# Fitting an antibody Fv to a helical site on topoisomerase II

This site asks a binder to satisfy two kinds of chemistry at close quarters. The target's Tyr16, Leu17, Tyr20 and Ile48 offer surface for hydrophobic packing, while its Glu14, Arg18, Arg21 and Glu23 need polar partners if they are to give up water. The target is topoisomerase II from Gammaproteobacteria, possibly a single domain of it. All structures here are computed, and each effect comes from comparing modelled interfaces rather than from measurement.

Target sequence: MSQRIVVDIHLSAEEYLRYYRGEIKLVQATSVDGRRVRFPANVLQHVIGHDGIHGRYAIEFDGDGRFQSIKRVD

Starting Fv: VH: EVQLVESGGGLVQPGGSLRLSCVASGFTFSSSLMNWVRQAPGKGLEWLSYITSSSRYIYYADSVKGRFTISRDNAKNSMYLQMNSLRAEDTAVYYCVRLTLVRGSSGWGGVYGSWGQGTLVTVSS VL: DIVMTQSPLSLPVTPGEPASISCRSSQSLLYYGNNKLDWYLQKPGQSPQLLIYLASNRASGVPDRFSGSGSGTDFTLKISRVEAEDVGVYYCMQLYDGTTFGQGTRLEIK

The predicted pose of the binder on its target:
Amino acid sequence: MSQRIVVDIHLSAEEYLRYYRGEIKLVQATSVDGRRVRFPANVLQHVIGHDGIHGRYAIEFDGDGRFQSIKRVD
Amino acid sequence: EVQLVESGGGLVQPGGSLRLSCVASGFTFSSSLMNWVRQAPGKGLEWLSYITSSSRYIYYADSVKGRFTISRDNAKNSMYLQMNSLRAEDTAVYYCVRLTLVRGSSGWGGVYGSWGQGTLVTVSS
Amino acid sequence: DIVMTQSPLSLPVTPGEPASISCRSSQSLLYYGNNKLDWYLQKPGQSPQLLIYLASNRASGVPDRFSGSGSGTDFTLKISRVEAEDVGVYYCMQLYDGTTFGQGTRLEIK
Repeated sequence: MSQRIVVDIHLSAEEYLRYYRGEIKLVQATSVDGRRVRFPANVLQHVIGHDGIHGRYAIEFDGDGRFQSIKRVD
Repeated sequence: EVQLVESGGGLVQPGGSLRLSCVASGFTFSSSLMNWVRQAPGKGLEWLSYITSSSRYIYYADSVKGRFTISRDNAKNSMYLQMNSLRAEDTAVYYCVRLTLVRGSSGWGGVYGSWGQGTLVTVSS
Repeated sequence: DIVMTQSPLSLPVTPGEPASISCRSSQSLLYYGNNKLDWYLQKPGQSPQLLIYLASNRASGVPDRFSGSGSGTDFTLKISRVEAEDVGVYYCMQLYDGTTFGQGTRLEIK
């Protein structure tokens, strides 16, 4: 059964570059419903911009907890 | 226009010390991840160290760990490399380099997009 | 450390003819659809400049006669028609785990 969680993400370009060099493995975020979520930082490559990532995103996981997608929501 | 200007190179004896400086302009230095890279005469490139914008994370290549110290002063748009216990094999041109985000076809990556002109350090008796 | 091996190390080329430079990594650089492999050119007397990033993307201002290809462990830089201004040393570089450069390929006009 897939799961969907909505999180606010604020990550600077510099923090993403530390991920890119392999130093940050996991991102920890709090969902809009108060749950703590940890996910691989590599998923952010799909949504990051030149100023980093600053926004609200829906993250989908499959029934095994594997990442499926991340999309901006507003 | 992005500019990185290194200074402080020169001739020094083995076992001596030298401090390199890099002055930045044309970008927000205080939010940039900065690096030192060197090139021995007639040789290839070797990454040495980086420092995050707040100086919270600092990393060194094994070849210089314990002898070199990277630092920065964001108010002066400057980065430094303190080099101690210098050896003949430290003879090189030293480059100040900015790591930047770029967009690729399937995502974003990091590149060494801005390089200074380099400063020569010669370690010789 | 990831070892980057270039070939050839010296590449004499007649102007107007193509050139090809090979770069091999000791392990895969492919990470979630992106190869963390970049190419730099160091012209005589100059500092290195970015040429190609993420294996195949040209940096701003780089002429389209330069192209990069490959994936995983094997990468190629091609110049479709070499010009005199292309002389210098070409380096591949990985950023998958730390930073390491290939030995360099010196491109010369013969």

Numbering is sequential along each chain, not by an antibody convention. The starting Fv is our current lead.

## Round 1: heavy-chain Trp108 to Gln, light-chain Gly98 to Trp

Heavy-chain Trp108, in CDR-H3, lies against target Ile48, Gly49 and His50, hydrogen bonding to the Ile48 backbone and, through its own backbone, to Tyr16. Light-chain Gly98, in CDR-L3, grazes target Arg21. They become Gln and Trp.

The pair is predicted to destabilize the complex. The variant cannot be placed reliably, so new contacts are unknown, but Gln probably cannot replace the indole's broad surface.

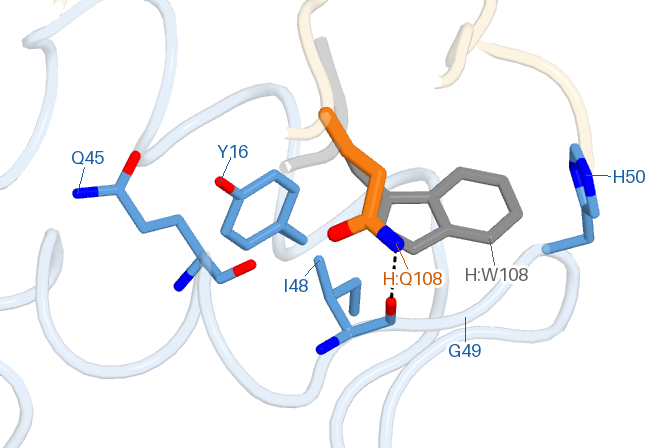
Heavy-chain Trp108 to Gln near target Tyr16, Ile48, Gly49 and His50, with the old side chain gray, the new one orange and target residues blue. Here and below, any dashes link polar atoms that lie close in one sampled model; the text counts only contacts that most of the models share.

## Round 2: heavy-chain Gly110 to Lys, light-chain Leu95 to Ile

Heavy-chain Gly110, which brushes target Leu17 and Tyr20, becomes Lys. Light-chain Leu95, resting on that same tyrosine, becomes Ile.

Think of this as a large predicted downgrade to binding. No dependable arrangement emerges; a long charged side chain and a shifted branch point might each crowd the tyrosine.

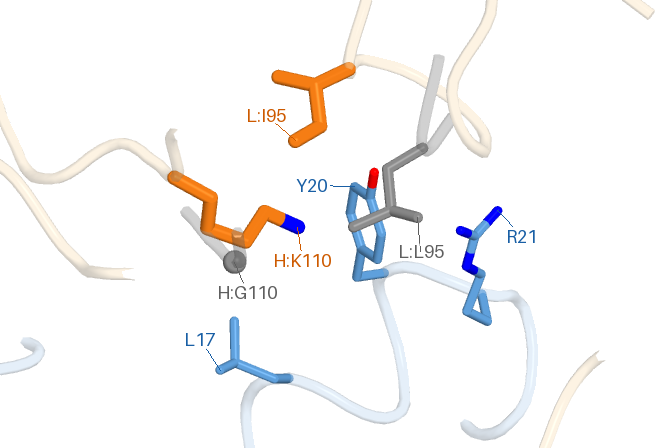
Heavy-chain Gly110 to Lys and light-chain Leu95 to Ile, with target Leu17, Tyr20 and Arg21.

## Round 3: heavy-chain Ser53 to Tyr, light-chain Tyr96 to Trp

Heavy-chain Ser53, in CDR-H2, hydrogen bonds to target Glu14 through both backbone and hydroxyl. It becomes Tyr, while light-chain Tyr96, at the edge of target Arg21, becomes Trp.

Predicted affinity is severely compromised. The docking is uncertain, but I suspect that Tyr holds its hydroxyl too far out to reproduce serine's grip on the carboxylate.

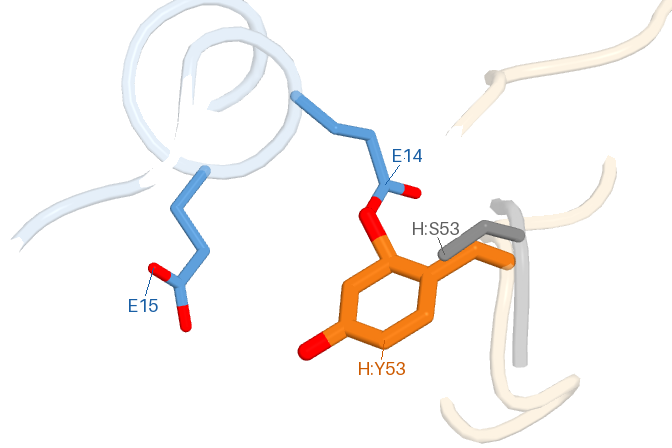
Heavy-chain Ser53 to Tyr beside target Glu14 and Glu15.

## Round 4: heavy-chain Thr52 to Trp, light-chain Leu95 to Tyr

Heavy-chain Thr52 sits against target Glu14 and Arg18, and light-chain Leu95 against target Tyr20. They become Trp and Tyr.

The modelled complex is greatly destabilized, with no trustworthy geometry. Either ring could be too bulky for a place where a smaller residue already makes contact.

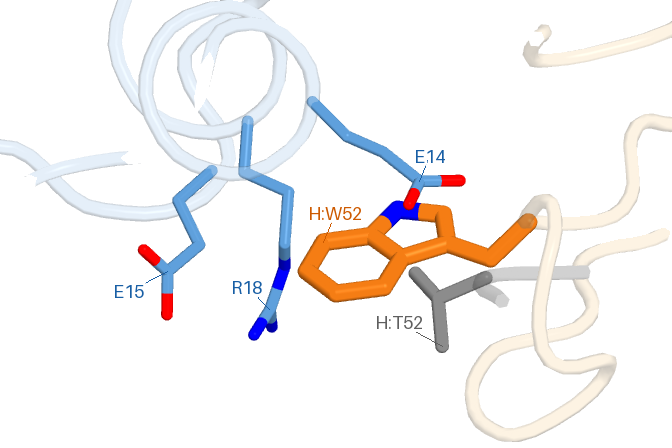
Heavy-chain Thr52 to Trp with target Glu14, Glu15 and Arg18.

## Round 5: heavy-chain Tyr50 to Phe and Ser53 to Phe

Heavy-chain Tyr50 leans on target Arg21 and Glu23 and hydrogen bonds to the latter. Both it and heavy-chain Ser53, the partner of target Glu14, become Phe.

This amounts to a major downgrade in predicted binding. The placement is unresolved, but both swaps remove a hydroxyl from a target carboxylate, which is plausibly costly.

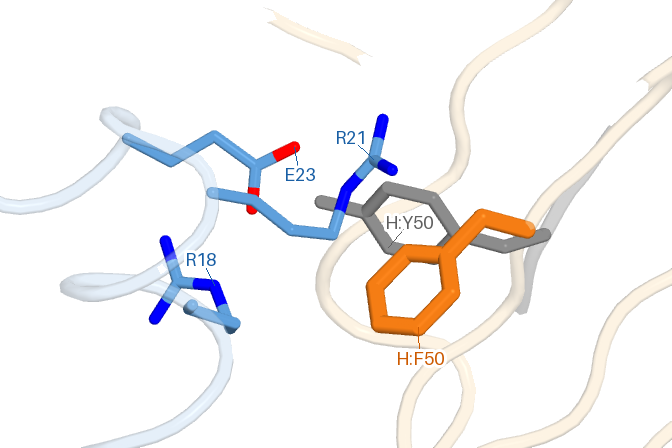
Heavy-chain Tyr50 to Phe, laid onto the earlier pose, with target Arg18, Arg21 and Glu23.

## Round 6: heavy-chain Leu101 to Ile and Gly109 to Phe

Heavy-chain Leu101 nestles among target Ala13, Tyr16, Leu17 and Ile48, while heavy-chain Gly109 skims target Leu17 and Tyr20. They become Ile and Phe.

Expected affinity falls sharply, and the model finds no convincing fit. Ile keeps the hydrophobicity, so its shape may matter, or the added ring may disturb CDR-H3.

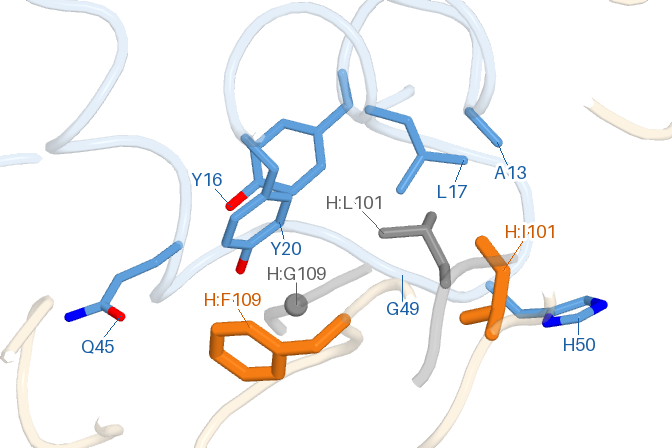
Heavy-chain Leu101 to Ile and Gly109 to Phe among target Ala13, Tyr16, Leu17 and Tyr20.

## Round 7: light-chain Leu54 to Gln and Thr99 to Arg

Light-chain Leu54, in CDR-L2, just reaches target Tyr20, and light-chain Thr99 hydrogen bonds to target Arg21. They become Gln and Arg.

The prediction is a much less stable complex. Without a settled structure, my guess is that the new arginine repels the target's.

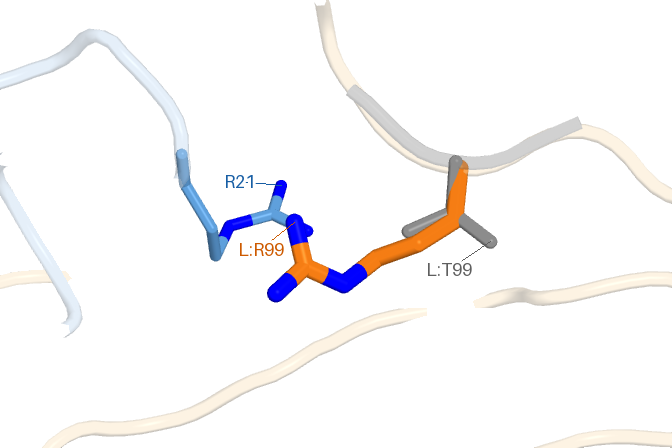
Light-chain Thr99 to Arg, laid onto the earlier pose, beside target Arg21.

## Round 8: heavy-chain Thr100 to Arg, light-chain Lys36 to Gln

Heavy-chain Thr100, in marginal contact with target Leu17, becomes Arg. Light-chain Lys36, which runs along target Tyr20 and hydrogen bonds to its backbone, becomes Gln.

Count this as a steep predicted downgrade. The new contacts cannot be read, though the shorter Gln may fall short of that backbone.

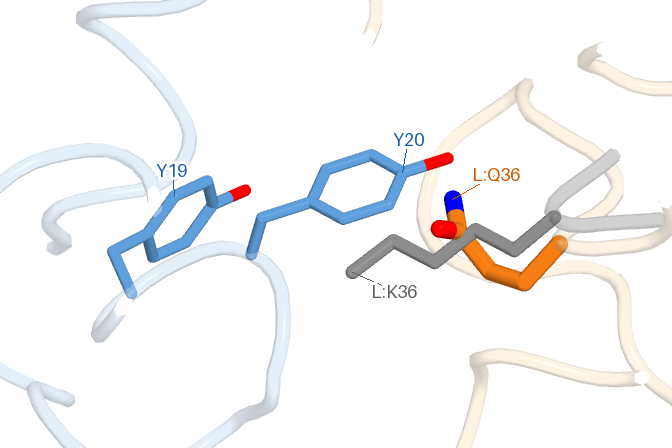
Light-chain Lys36 to Gln, laid onto the earlier pose, with target Tyr19 and Tyr20.

## Round 9: light-chain Tyr31 to Phe and Leu95 to Tyr

Light-chain Tyr31, in CDR-L1, rests on target Asn42 and becomes Phe. Light-chain Leu95, against target Tyr20, again becomes Tyr.

Predicted affinity is compromised, and the orientation is unclear. Every pair replacing this leucine has lost ground, suggesting a shape preference, though no variant isolates it.

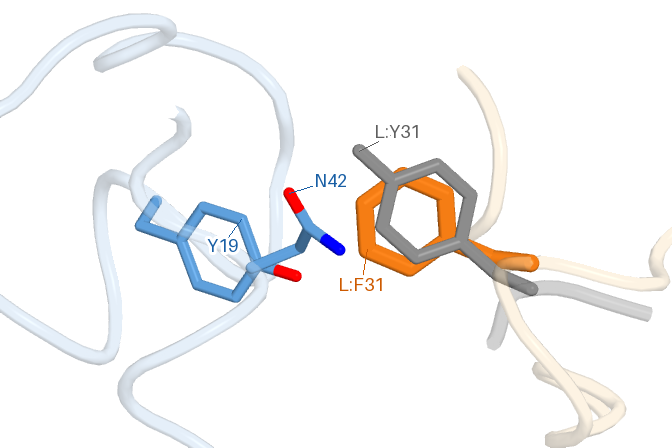
Light-chain Tyr31 to Phe, laid onto the earlier pose, with target Tyr19 and Asn42.

## Round 10: heavy-chain Tyr57 to His, light-chain Leu30 to Asp

Heavy-chain Tyr57, in CDR-H2, lies against target Arg18 and becomes His. Light-chain Leu30 has no lasting target contact and becomes Asp.

The pair is predicted to stabilize the complex, and it becomes the current lead. His57 keeps the packing and adds a hydrogen bond to target Arg18, as a neutral imidazole can by accepting from a guanidinium. Meanwhile, target Arg21 loses its packing with heavy-chain Leu99 and its hydrogen bond to heavy-chain Tyr112. The histidine is the tempting explanation, but Asp30, though still out of contact, may contribute.

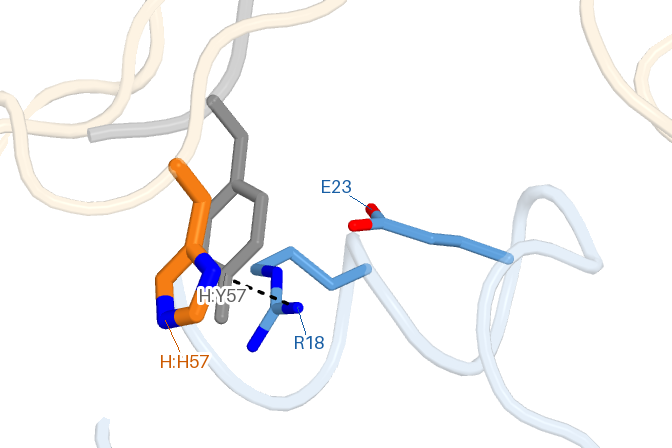
Heavy-chain Tyr57 to His with target Arg18 and Glu23.

## Round 11: heavy-chain Ser53 to Asn, light-chain Leu54 to Ser

Heavy-chain Ser53, still bonded to target Glu14, becomes Asn. Light-chain Leu54, now lying snugly on target Tyr20, becomes Ser.

Read this as a large downgrade to modelled binding, with no credible docking. Like the aromatics tried there, Asn may lack serine's compact geometry, while light-chain Ser54 gives up hydrophobic surface.

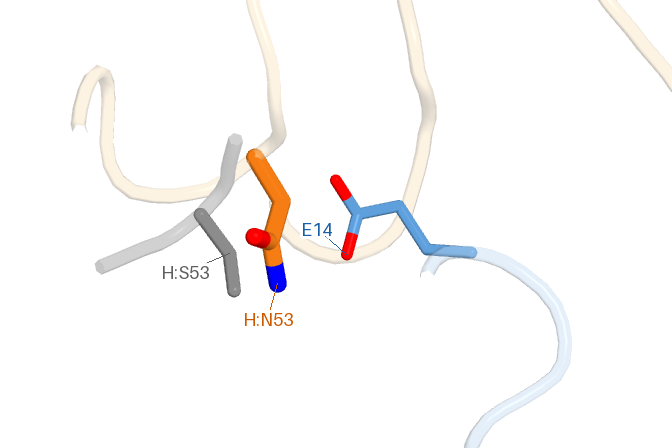
Heavy-chain Ser53 to Asn beside target Glu14.

## Round 12: light-chain Tyr31 to Thr and Gly98 to Lys

In the current lead, light-chain Tyr31 both contacts target Asn42 and hydrogen bonds to its backbone, while light-chain Gly98 makes a backbone-to-backbone bond with target Arg21. They become Thr and Lys.

Computed affinity is reduced. Lys98 preserves its backbone bond. Thr31 still touches target Asn42 but loses that hydrogen bond, its own backbone engaging target Gln45 instead. Heavy-chain Trp108 gains backbone bonds to target Tyr16 and Gln45, and heavy-chain Leu101 leaves target Ala13. The gains apparently do not repay the losses.

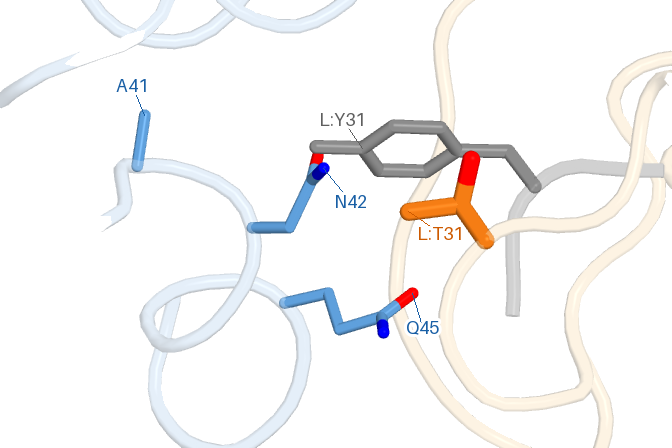
Light-chain Tyr31 to Thr with target Ala41, Asn42 and Gln45.

## Round 13: heavy-chain Gly109 to Lys, light-chain Tyr31 to Phe

Heavy-chain Gly109, on the fringe of target Tyr20, becomes Lys. Light-chain Tyr31, bonded to the target Asn42 backbone, becomes Phe.

The modelled complex is destabilized. Lys109 settles on target Tyr20 and Phe31 stays against target Asn42, but without the hydrogen bond. Heavy-chain His57 also loses its bond to target Arg18. Extra packing seems a poor exchange for these polar contacts.

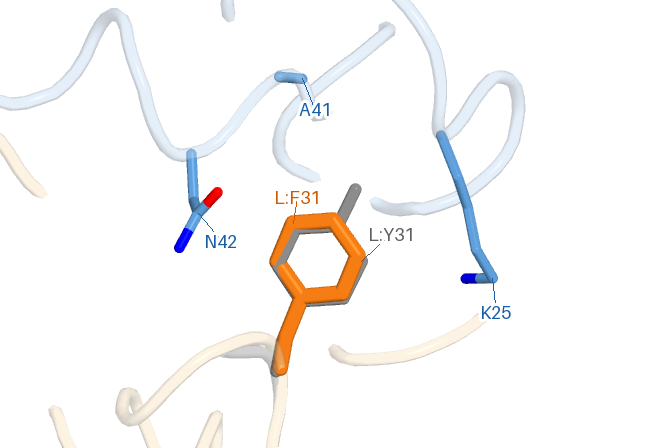
Light-chain Tyr31 to Phe, with the old binder laid onto the new pose, near target Lys25, Ala41 and Asn42.

## Round 14: heavy-chain Val102 to Lys, light-chain Asn57 to Asp

Neither heavy-chain Val102, in CDR-H3, nor light-chain Asn57, in CDR-L2, touches the target consistently. They become Lys and Asp.

Think of the pair as a predicted upgrade to binding; it is carried forward as the current lead. Neither new residue makes a persistent contact, so the contacts do not explain the gain. Loop conformation or longer-range electrostatics could be involved.

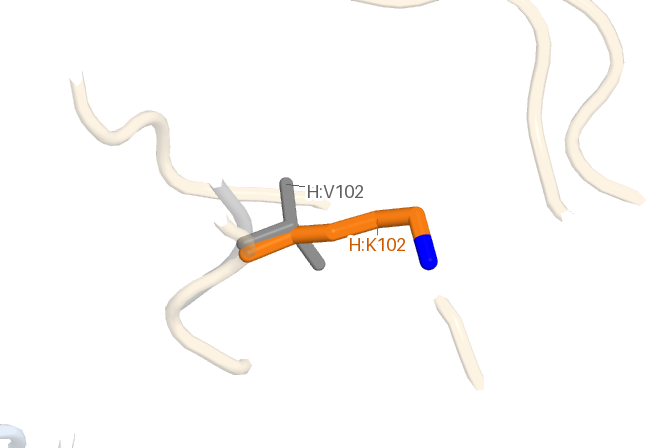
Heavy-chain Val102 to Lys, with no target residue close enough to draw.

## Round 15: heavy-chain Tyr50 to Arg and Gly109 to Met

Heavy-chain Tyr50, spanning target Arg21 and Glu23 and bonded to the glutamate, becomes Arg. Heavy-chain Gly109, grazing target Tyr20, becomes Met.

Predicted affinity is badly compromised. Arg50 loses target Glu23 and lies against target Arg21, putting like charges together. Met109 remains peripheral, and heavy-chain Gly110 gains a backbone bond to target Tyr20. As with Phe50, the missing glutamate bond is a likely cost, here compounded by repulsion.

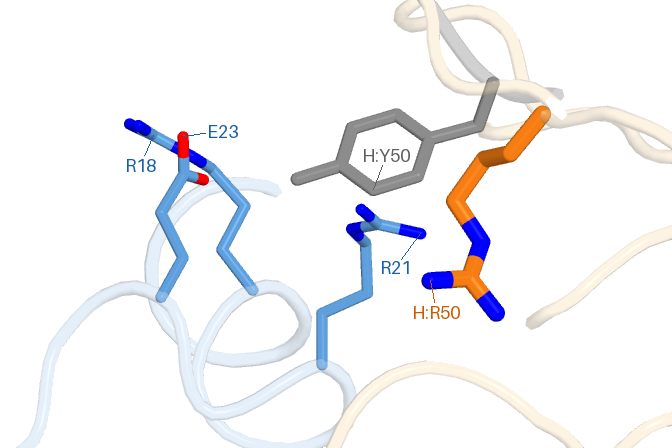
Heavy-chain Tyr50 to Arg with target Arg18, Arg21 and Glu23.

## Round 16: heavy-chain Leu101 to Arg and Gly110 to Lys

Heavy-chain Leu101 contacts target Ala13, Tyr16 and Ile48, and heavy-chain Gly110 brushes target Leu17 and Tyr20. They become Arg and Lys.

The complex is predicted to be strongly destabilized, and its geometry is indeterminate. Long cations probably suit this close, hydrophobic patch poorly.

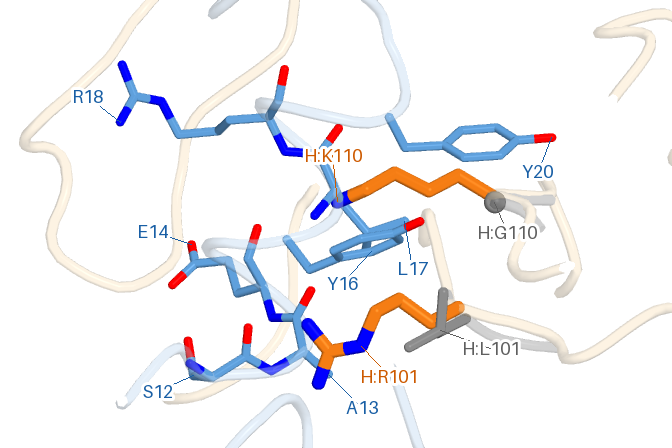
Heavy-chain Leu101 to Arg and Gly110 to Lys, laid onto the earlier pose, with target Ala13, Tyr16, Leu17 and Tyr20.

## Round 17: heavy-chain Thr100 to Ser and Gly110 to Val

Heavy-chain Thr100 and Gly110 both skim target Leu17, the glycine also reaching target Tyr20. They become Ser and Val.

This is a large downgrade in expected binding, with no reliable placement. Since uncharged Val fares badly too, heavy-chain position 110 may need glycine's size or backbone freedom, though it is never changed alone.

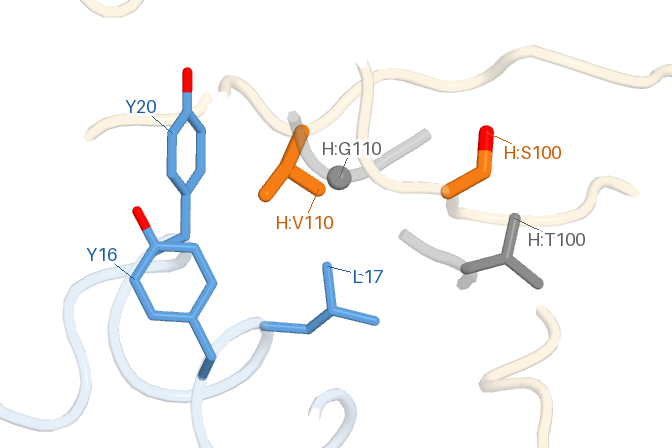
Heavy-chain Gly110 to Val and Thr100 to Ser near target Tyr16, Leu17 and Tyr20.

## The resulting design

The best design comes from round 14 and carries heavy-chain Tyr57 to His and Val102 to Lys, with light-chain Leu30 to Asp and Asn57 to Asp. Its predicted binding is far better than the starting Fv's, although the modelled interface is only moderately certain.

Final Fv: VH: EVQLVESGGGLVQPGGSLRLSCVASGFTFSSSLMNWVRQAPGKGLEWLSYITSSSRHIYYADSVKGRFTISRDNAKNSMYLQMNSLRAEDTAVYYCVRLTLKRGSSGWGGVYGSWGQGTLVTVSS VL: DIVMTQSPLSLPVTPGEPASISCRSSQSLDYYGNNKLDWYLQKPGQSPQLLIYLASDRASGVPDRFSGSGSGTDFTLKISRVEAEDVGVYYCMQLYDGTTFGQGTRLEIK

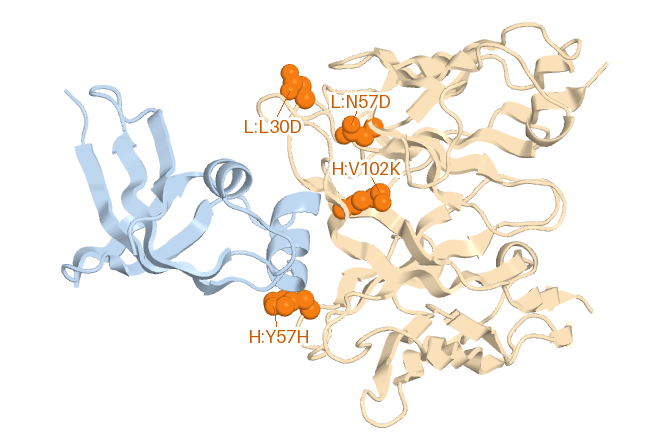
The whole final complex, with the target pale blue, the binder pale orange and side chains differing from the start as orange spheres.

## What this target wants

The predictions favor well-placed hydrogen-bond partners along the charged face: small heavy-chain Ser53 for target Glu14, heavy-chain Tyr50 and Tyr59 for target Glu23, and heavy-chain His57 for target Arg18. Light-chain Tyr31 supplies a hydroxyl to the target Asn42 backbone, while light-chain Tyr32 and Asn34 engage target Gln45.

For the hydrophobic surface, they favor heavy-chain Leu99 on target Leu17, heavy-chain Leu101 among target Ala13, Tyr16 and Ile48, and the broad ring of heavy-chain Trp108 across target Ile48 to His50. Target Tyr20 is held by light-chain Leu95 and the long donor Lys36.

They disfavor removing those hydroxyls, placing positive charge beside target Arg21, and adding side chains at heavy-chain Gly109 or Gly110. Charged residues outside the direct interface appear in both favored pairs and are worth exploring. Because every swap comes with a partner, each single-position preference remains an inference.